The target is a thioredoxin-like fold domain-containing protein from bacteria.

Target sequence: MTSNGSIHIEIIHQGDHCASCQYMADAVEEVIPKYNDSIRFTKVEYTKSKVHARRFYDLSVSLYGEEELKKRMRCAPIPSLFIDGELIFDVIPPRDELINAIDSAFKKCGISAL
Starting binder sequence: ELSEEELEEAMSEFQAFMILFFVELEDNGPGDAKAAFLQMFEEFKPRIGNEEAAEEFMEEFEEIDPEDEDFEELAQEMMQRFFERFVEVRRRR

Computed backbone of the complex, before any changes:
């Protein structure tokens, strides 16, 4: 059995006033029980802490590069869903697509662990 | 008055300013973070369609003492309040 944290789901989240952020977070929380304790789920609430702001920065740089962020203000979409640091959804996914993406992430980890 | 597309772009840019502020704060300290944010915001404020609100924010933000032990918390709350005001203006149409 894979250990705790075998995949990490992160949502770029701007807080309670962002309805679409809440809907995306709700979609993830609805499917997490299917995977027992194998998912770490973080709401990256970048307006509330510098740790989350740093993470949002790092994820945005991984997508577009530091130049695009600092010169053209190009950040990761809000809301958006990352699995293990890769952008997977920039819209709220249907349940089936979210499950497929999570299953694919586990398959990649399981193949590597063998 | 800004179109919906122009408002979305402005919101995106302010969000980038917020994350760049916290990164600069972590990397270089509160004085440098404050100065960098004010410089970026000065270029931004003509584009948001409510220059009076932007100027009020800038004046309040400049008053925060970077040597204050609560500087990060005060700056964060002020930026969050401005962002929420921005969102509420959009909702009113």
């Amino acid at each position: 059995m894979t250990s705790n944290g075998s995949i990490h789901i992160e949502i770029i989240h701007q807080g309670d006033h962002c309805a679409s952020c809440q809907y995306m977070a709700d979609a993830v929380e609805e499917v997490i029980p299917k995977y027992n304790d194998s998912i770490r789920f973080t709401k990256v609430e970048y307006t509330k802490s510098k740790v989350h702001a740093r993470r949002f920065y790092d994820l945005s740089v991984s997508l577009y590069g530091e130049e695009e962020l600092k010169k053209r203000m190009r950040c990761a979409p809000i809301p958006s869903l990352f699995i293990d640091g890769e952008l997977i959804f920039d819209v709220i996914p249907p349940r089936d697509e979210l499950i497929n993406a999570i299953d694919s992430a586990f398959k990649k980890c399981g193949i590597s662990a063998l | 008055e800004l179109s919906e597309e122009e408002l979305e772009e402005a919101m995106s840019e302010f969000q980038a300013f917020m994350i760049l502020f916290f990164v600069e704060l972590e990397d270089n300290g509160p004085g440098d973070a404050k100065a960098a944010f004010l410089q970026m915001f000065e270029e931004f404020k003509p584009r948001i369609g409510n220059e009076e609100a932007a100027e009020e924010f800038m004046e309040e933000f400049e008053e925060i003492d970077p040597e204050d032990e609560d500087f990060e918390e005060l700056a964060q709350e002020m930026m969050q309040r401005f962002f929420e005001r921005f969102v509420e203006v959009r909702r009113r149409r």

Every structure and every binding outcome described here was computed; nothing was measured at the bench.

The first mutant carried four changes, S12Q and M18Y on helix 1, E43N on helix 2 and F83L on helix 4, and it outperformed the starting design in silico. M18 had rested against target T47; Y18 covered both Y46 and T47, and its side chain hydrogen-bonded to the backbone of T47. The other three did little at the interface: residue 12 stayed at the edge of M73, residue 43 touched nothing steadily, and L83 kept only a trace of F83's contact with Q14. An aromatic ring with a polar hydroxyl probably suits the Y46/T47 patch, but the four changes arrived together and the credit cannot be divided. This mutant became the current lead.

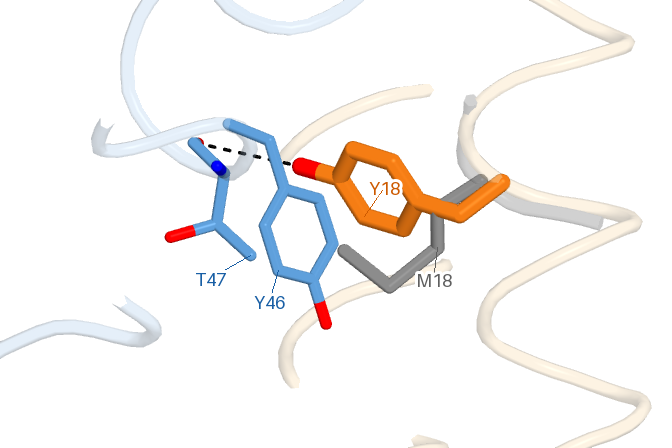
Close-up of M18Y, with the old side chain in gray, the new one in orange and target residues Y46 and T47 in blue. In every panel, a dashed line is a polar contact in that particular model; the discussion ignores those that don't recur across predictions.

The next mutant combined E13I, L20H, F22G and E26D, all on helix 1, and it underperformed the current lead in silico. In the lead, E13 lay against target M73, L20 against Y57 and K70, and F22 against K50 and A53, while E26 formed a salt bridge with R54. The mutant's pose was too uncertain for its own contacts to be read. Stripping hydrophobic bulk from positions 20 and 22 may have hurt, though nothing here isolates it. The lead stayed.

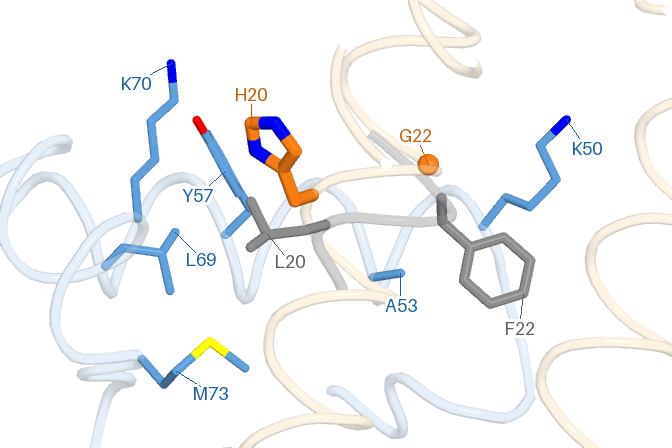
Close-up of L20H and F22G, with target residues K50, A53, Y57, L69, K70 and M73.

E72Q, a single change on helix 4, underperformed by a wide margin in silico. E72 had lain along target K50 and paired with it in a salt bridge. Glutamine is nearly the same size but carries no charge, and the model could no longer place the binder with confidence. Since nothing else changed, the loss belongs to this substitution, and the missing negative charge opposite a lysine is the likely reason. The lead was kept.

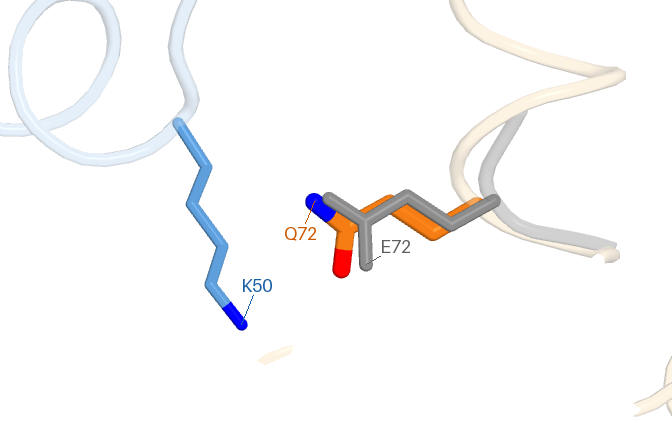
Close-up of E72Q, with target residue K50.

R93M, at the loose C-terminal end of the binder, performed on a par with the current lead in silico. Neither the arginine nor the methionine had a steady contact with the target. The one difference was a contact between the binder's V87 and target H17, which did not shift the ranking. A residue this far from the target probably has little say in predicted binding. The change was not carried forward.

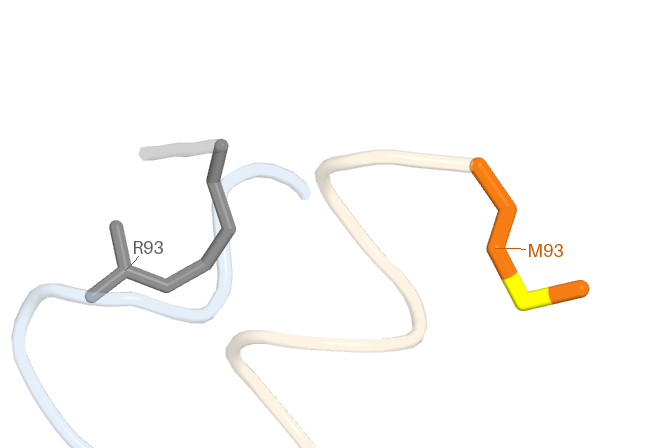
Close-up of R93M, with the old binder laid onto the new pose and no target residue close enough to be drawn.

Three changes on helix 1 came next, M11Q, E13D and F22M, and together they outperformed the current lead in silico. Q11 grazed target Q14 just as M11 had, D13 still sat against M73, and M22 covered the same K50 and A53 that F22 had. Elsewhere, the binder's Q15 gained a hydrogen bond to Q14, and Q76 lost one to the backbone of T47. With contacts so similar, the list does not really explain the gain, nor does it say which change mattered. The triple mutant became the new lead.

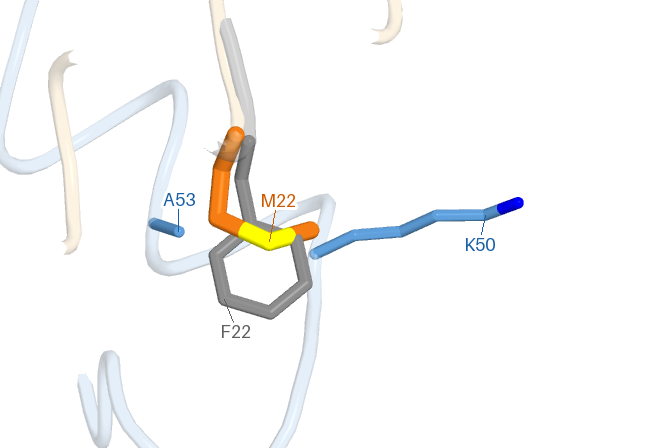
Close-up of F22M, with target residues K50 and A53.

L83M, on helix 4, matched the current lead in silico. L83 had only brushed target Y46 and T47, and M83 kept just a slight touch on T47. Swapping one flexible hydrophobic side chain for another at the rim of the interface probably changes too little to register. The lead kept its leucine.

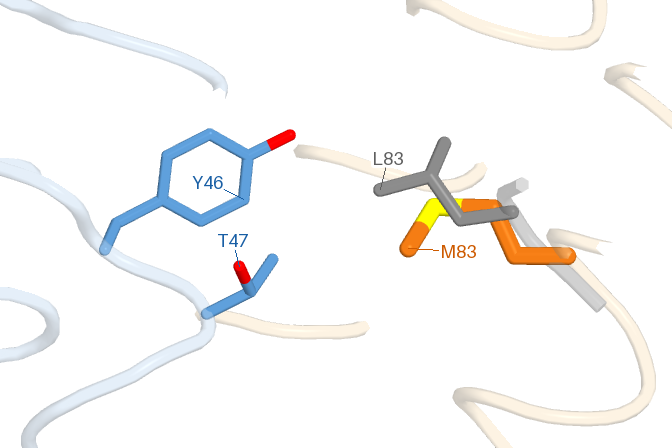
Close-up of L83M, with target residues Y46 and T47.

The following mutant joined D13N and D27Y on helix 1 to E72L and R91N on helix 4, and it fell far behind the current lead in silico. Before the changes, D13 sat against target M73, D27 formed a salt bridge with R54, E72 formed one with K50, and R91 hydrogen-bonded to the backbone of H17. No trustworthy pose remained afterwards. All four changes removed a charge, two of them from salt bridges with the target's basic residues, which is a plausible cause. E72L also agrees with the earlier loss from E72Q, but the shares cannot be separated. The lead was unchanged.

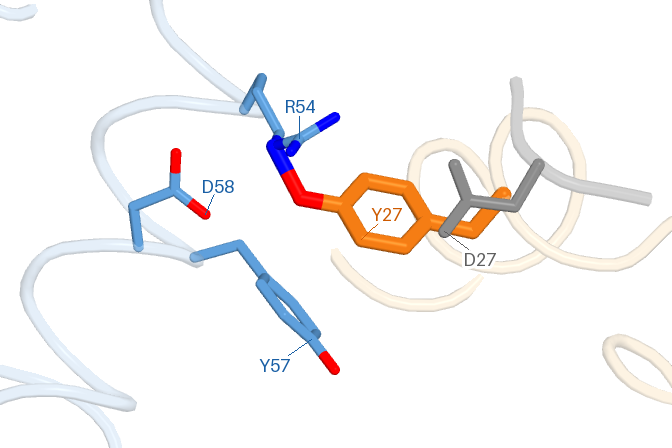
Close-up of D27Y, with target residues R54, Y57 and D58.

A16I, alone on helix 1, underperformed severely in silico. A16 is a small residue lying against target M73, and with isoleucine in its place the model lost confidence in the whole pose. The added bulk is the likely culprit, since both side chains are hydrophobic and size is the main difference. The alanine stayed.

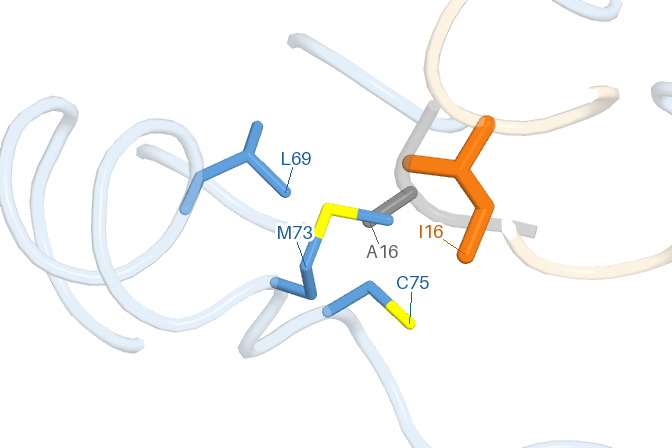
Close-up of A16I, with target residues L69, M73 and C75.

L83W, again on helix 4, came out level with the current lead in silico. The leucine's slight touches on target Y46 and T47 disappeared, and the tryptophan made no steady contact of its own. Losing such weak contacts evidently cost little in the prediction. The change was not adopted at this point.

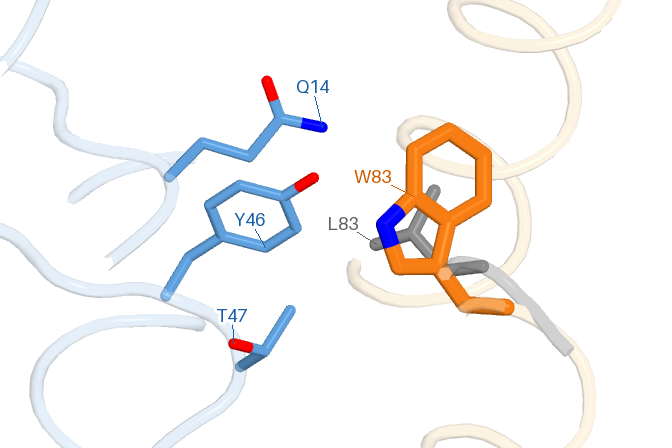
Close-up of L83W, with target residues Q14, Y46 and T47.

Another mutant combined Q11T, D13L and V23D on helix 1 with Q80Y on helix 4, and it underperformed by a large margin in silico. In the lead, Q11 and Q80 were marginal, near target Q14 and T47 respectively, while D13 rested on M73 and V23 on R54 and Y57. The new pose could not be trusted, so there are no replacement contacts to compare. A charged side chain facing the ring of Y57 is a reasonable suspect, but only one of four. The lead held.

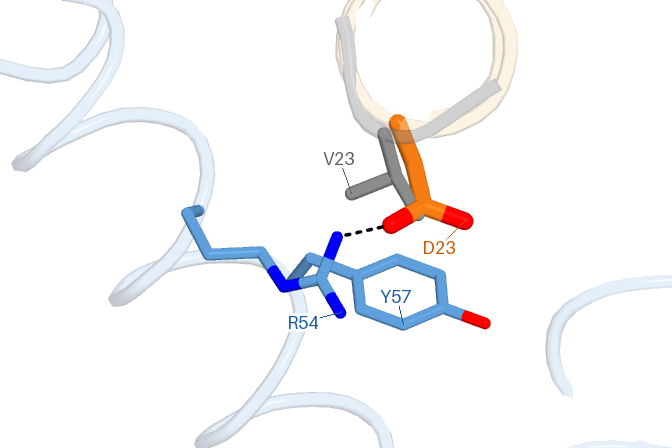
Close-up of V23D, with target residues R54 and Y57.

I19M, M22F and E26Q, all on helix 1, made a mutant that underperformed the current lead in silico. Here the pose was readable. M19 kept its predecessor's contacts with target F56, Y57 and L69; F22 held on to K50 but lost A53; and Q26 gave up the salt bridge with R54 for a hydrogen bond to the backbone of K50. Trading a charge pair for a neutral interaction may account for the drop, although the three changes were never separated. The lead remained.

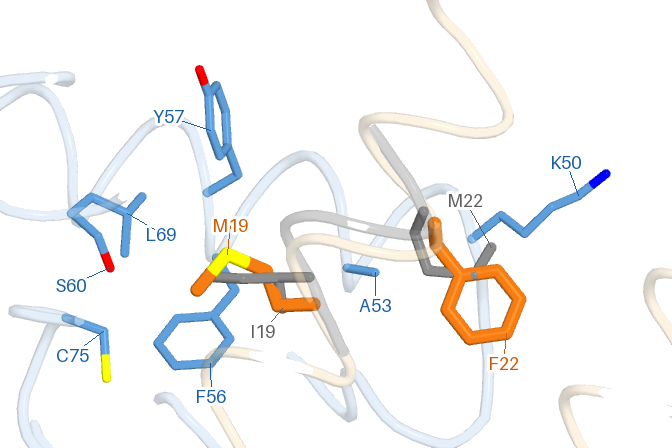
Close-up of I19M and M22F, with target residues K50, A53, F56, Y57, S60, L69 and C75.

Q12M and V23S, both on helix 1, produced a mutant that trailed the current lead badly in silico. Q12 had only skimmed target M73, whereas V23 was firmly set against R54 and Y57. The pose was lost to uncertainty. Serine is smaller and more polar than valine, which probably leaves Y57 poorly covered, but Q12M could share the blame. Neither change was kept.

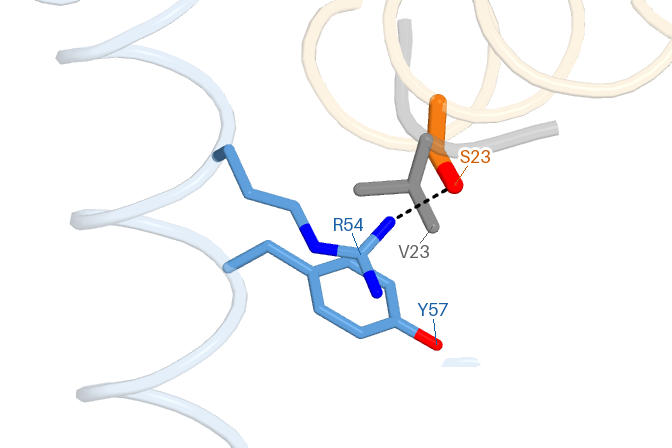
Close-up of V23S, with target residues R54 and Y57.

Q12M then appeared beside E72I on helix 4, and this mutant too fell far short of the current lead in silico. Q12 contributed only its light touch on target M73; E72 supplied the salt bridge with K50. Again no reliable pose emerged. Isoleucine cannot replace a negative charge facing a lysine, and that fits what E72Q did alone, yet the part played by Q12M remains open. The lead stood.

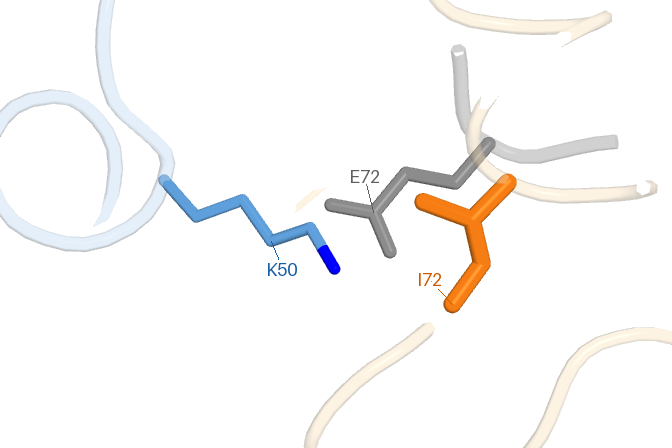
Close-up of E72I, with target residue K50.

V23Q on helix 1, paired with V87L on helix 4, underperformed the current lead in silico. Q23 still lay against target R54 and Y57 and even added a hydrogen bond to R54, but the binder's D27 lost its salt bridge with that same arginine. L87 grazed Q14 and H17 much as V87 had. A polar side chain probably suits the surface beside Y57 less well than valine does, despite the extra hydrogen bond. The lead kept both valines.

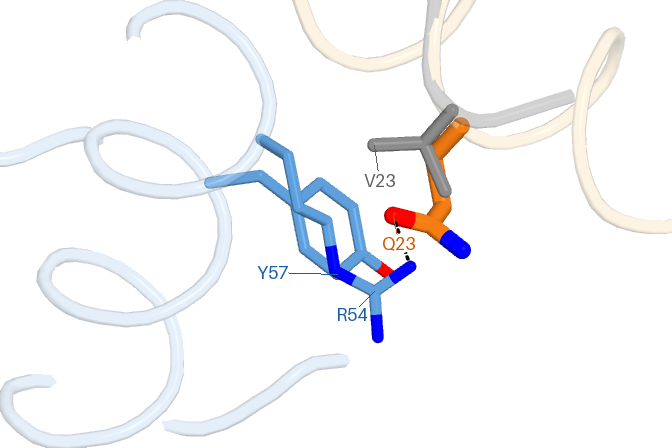
Close-up of V23Q, with target residues R54 and Y57.

Four leucines went into helix 1 at once, as Q11L, I19L, E26L and D27L, and the mutant dropped far below the current lead in silico. Q11 had been peripheral, near target Q14; I19 filled the space beside F56, Y57 and L69; E26 and D27 both formed salt bridges with R54. The model offered no dependable pose. Removing both acids facing R54 is the likeliest injury, though I19L cannot be cleared. The lead was retained.

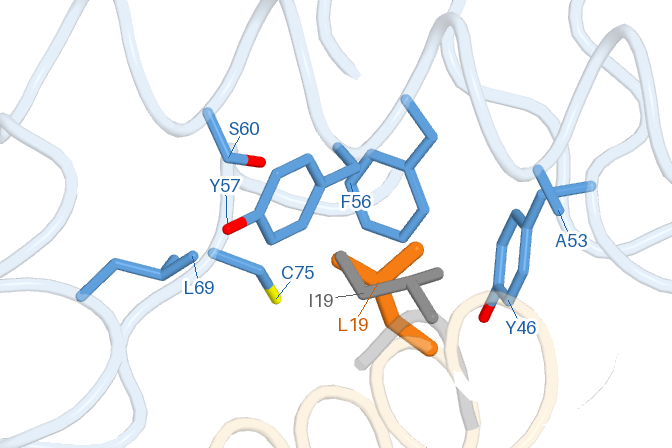
Close-up of I19L, with target residues Y46, A53, F56, Y57, S60, L69 and C75.

Q76V and L83W, both on helix 4, formed a mutant that outperformed the current lead in silico. Neither V76 nor W83 had a steady contact with the target. Several contacts even vanished, among them Y18's hydrogen bond to the backbone of target T47 and Q15's contacts with Q14 and I78, while the binder's M40 gained M73. Because L83W alone had made no difference against this same lead, the gain seems to need Q76V, by itself or together with the tryptophan. The contacts do not explain why. Both changes were carried forward.

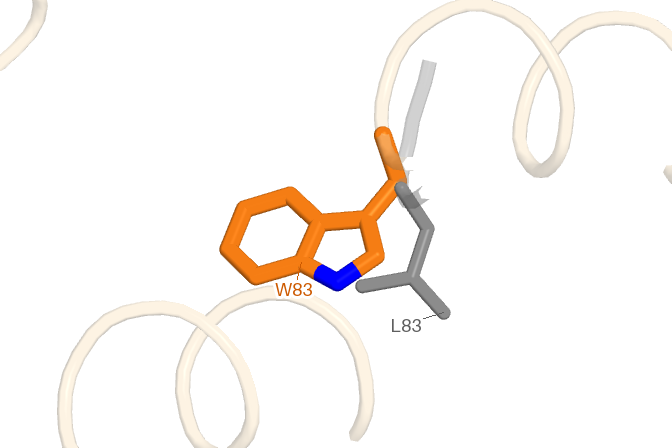
Close-up of L83W, with the old binder laid onto the new pose and no target residue close enough to be drawn.

Q15A, a single change on helix 1, outperformed the current lead in silico. Q15 had rested on target Y46; A15 touched both Y46 and F56. Nearby, the binder's Q12 picked up contacts with P77 and I78, while I19 and L20 let go of L69. A small, nonpolar side chain probably sits more comfortably between two aromatic residues than a polar glutamine. The alanine mutant became the new lead.

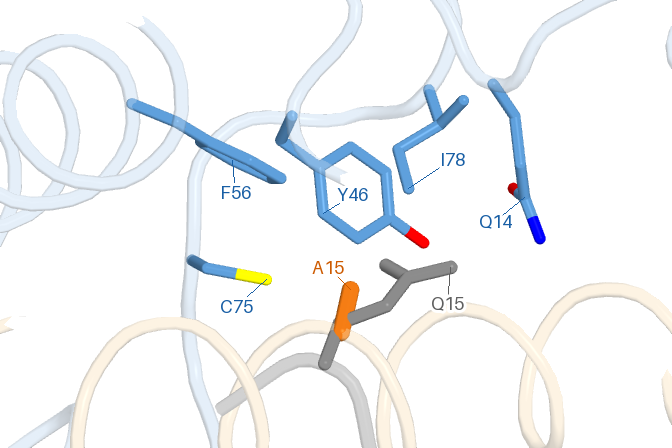
Close-up of Q15A, with target residues Q14, Y46, F56, C75 and I78.

M40L, on helix 2, underperformed the current lead in silico. M40 had spread across target L69, K70 and M73, whereas L40 only grazed K70. The neighbouring N43 lost its hydrogen bond to the backbone of K70, and F44 lost M73. New contacts from Q11, L20 and M22 did not make up for this. Leucine's shorter reach is the probable reason, and the change stood alone. The lead kept M40.

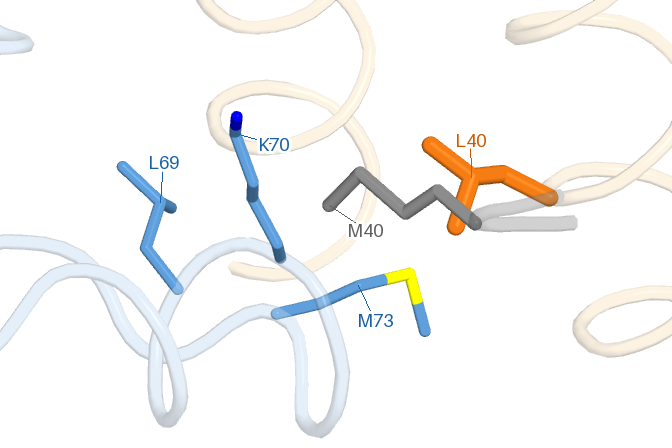
Close-up of M40L, with target residues L69, K70 and M73.

D27E on helix 1 and F57L on helix 3 made a mutant that underperformed heavily in silico. E27 preserved the salt bridge with target R54, and residue 57 had no steady target contact before or after. The binder's M40 lost L69 and K70, and N43 lost its hydrogen bond to K70's backbone. These losses on helix 2 accompany the drop, but they do not show which change caused it. The lead was left as it was.

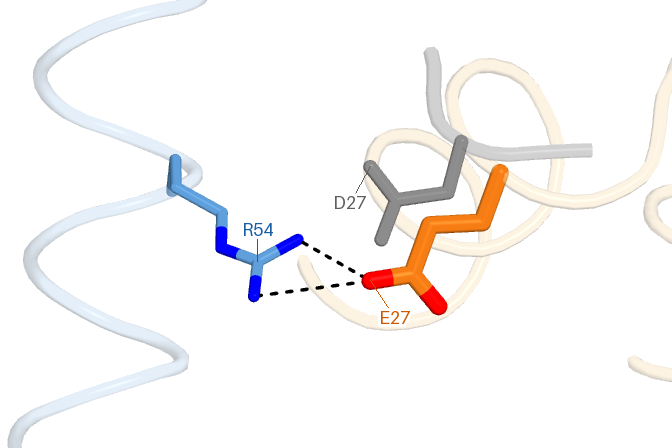
Close-up of D27E, with target residue R54.

The best design overall was therefore the Q15A mutant, which far outperformed the starting design in silico. It differs from the start by M11Q, S12Q, E13D, Q15A, M18Y, F22M, E43N, Q76V and F83W.

Final binder sequence: ELSEEELEEAQQDFAAFYILFMVELEDNGPGDAKAAFLQMFENFKPRIGNEEAAEEFMEEFEEIDPEDEDFEELAVEMMQRFWERFVEVRRRR

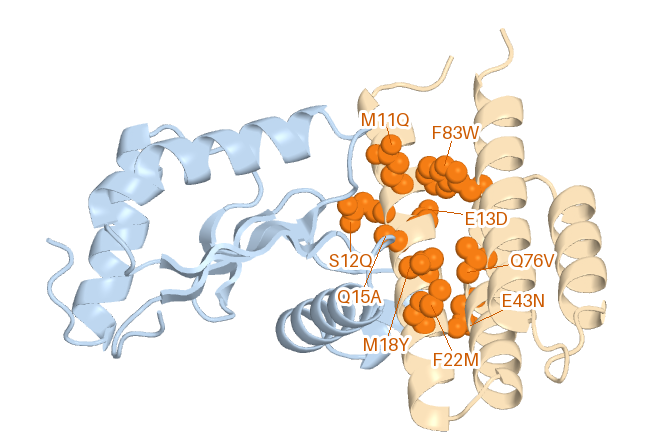
The whole final complex, with the target in pale blue, the binder in pale orange and the side chains that differ from the start as orange spheres.

What the predictions favor for this target is a hydrophobic helix 1 flanked by acids. I19 and V23 cover the target's A53, F56, Y57 and R54; V23 should stay nonpolar, since aspartate, serine and glutamine all appeared in losing mutants, though never alone. Positions 15 and 16 call for small side chains: alanine won at 15 on its own, and isoleucine failed at 16 on its own. Tyrosine at 18 and methionine at 22 came in with winning groups, so their support is less direct.

The target's basic residues want acids opposite them. E72 facing K50 has the clearest case, because losing its charge alone was costly. E26 and D27 facing R54 look similar, with the doubt that their changes were always grouped. On helix 2, a long, flexible methionine at 40 is favored over leucine, next to N43 and F44. The outer positions 83 and 93 tolerated single swaps. The things to avoid are neutralizing E72, adding bulk at 16 and placing polar groups against Y57.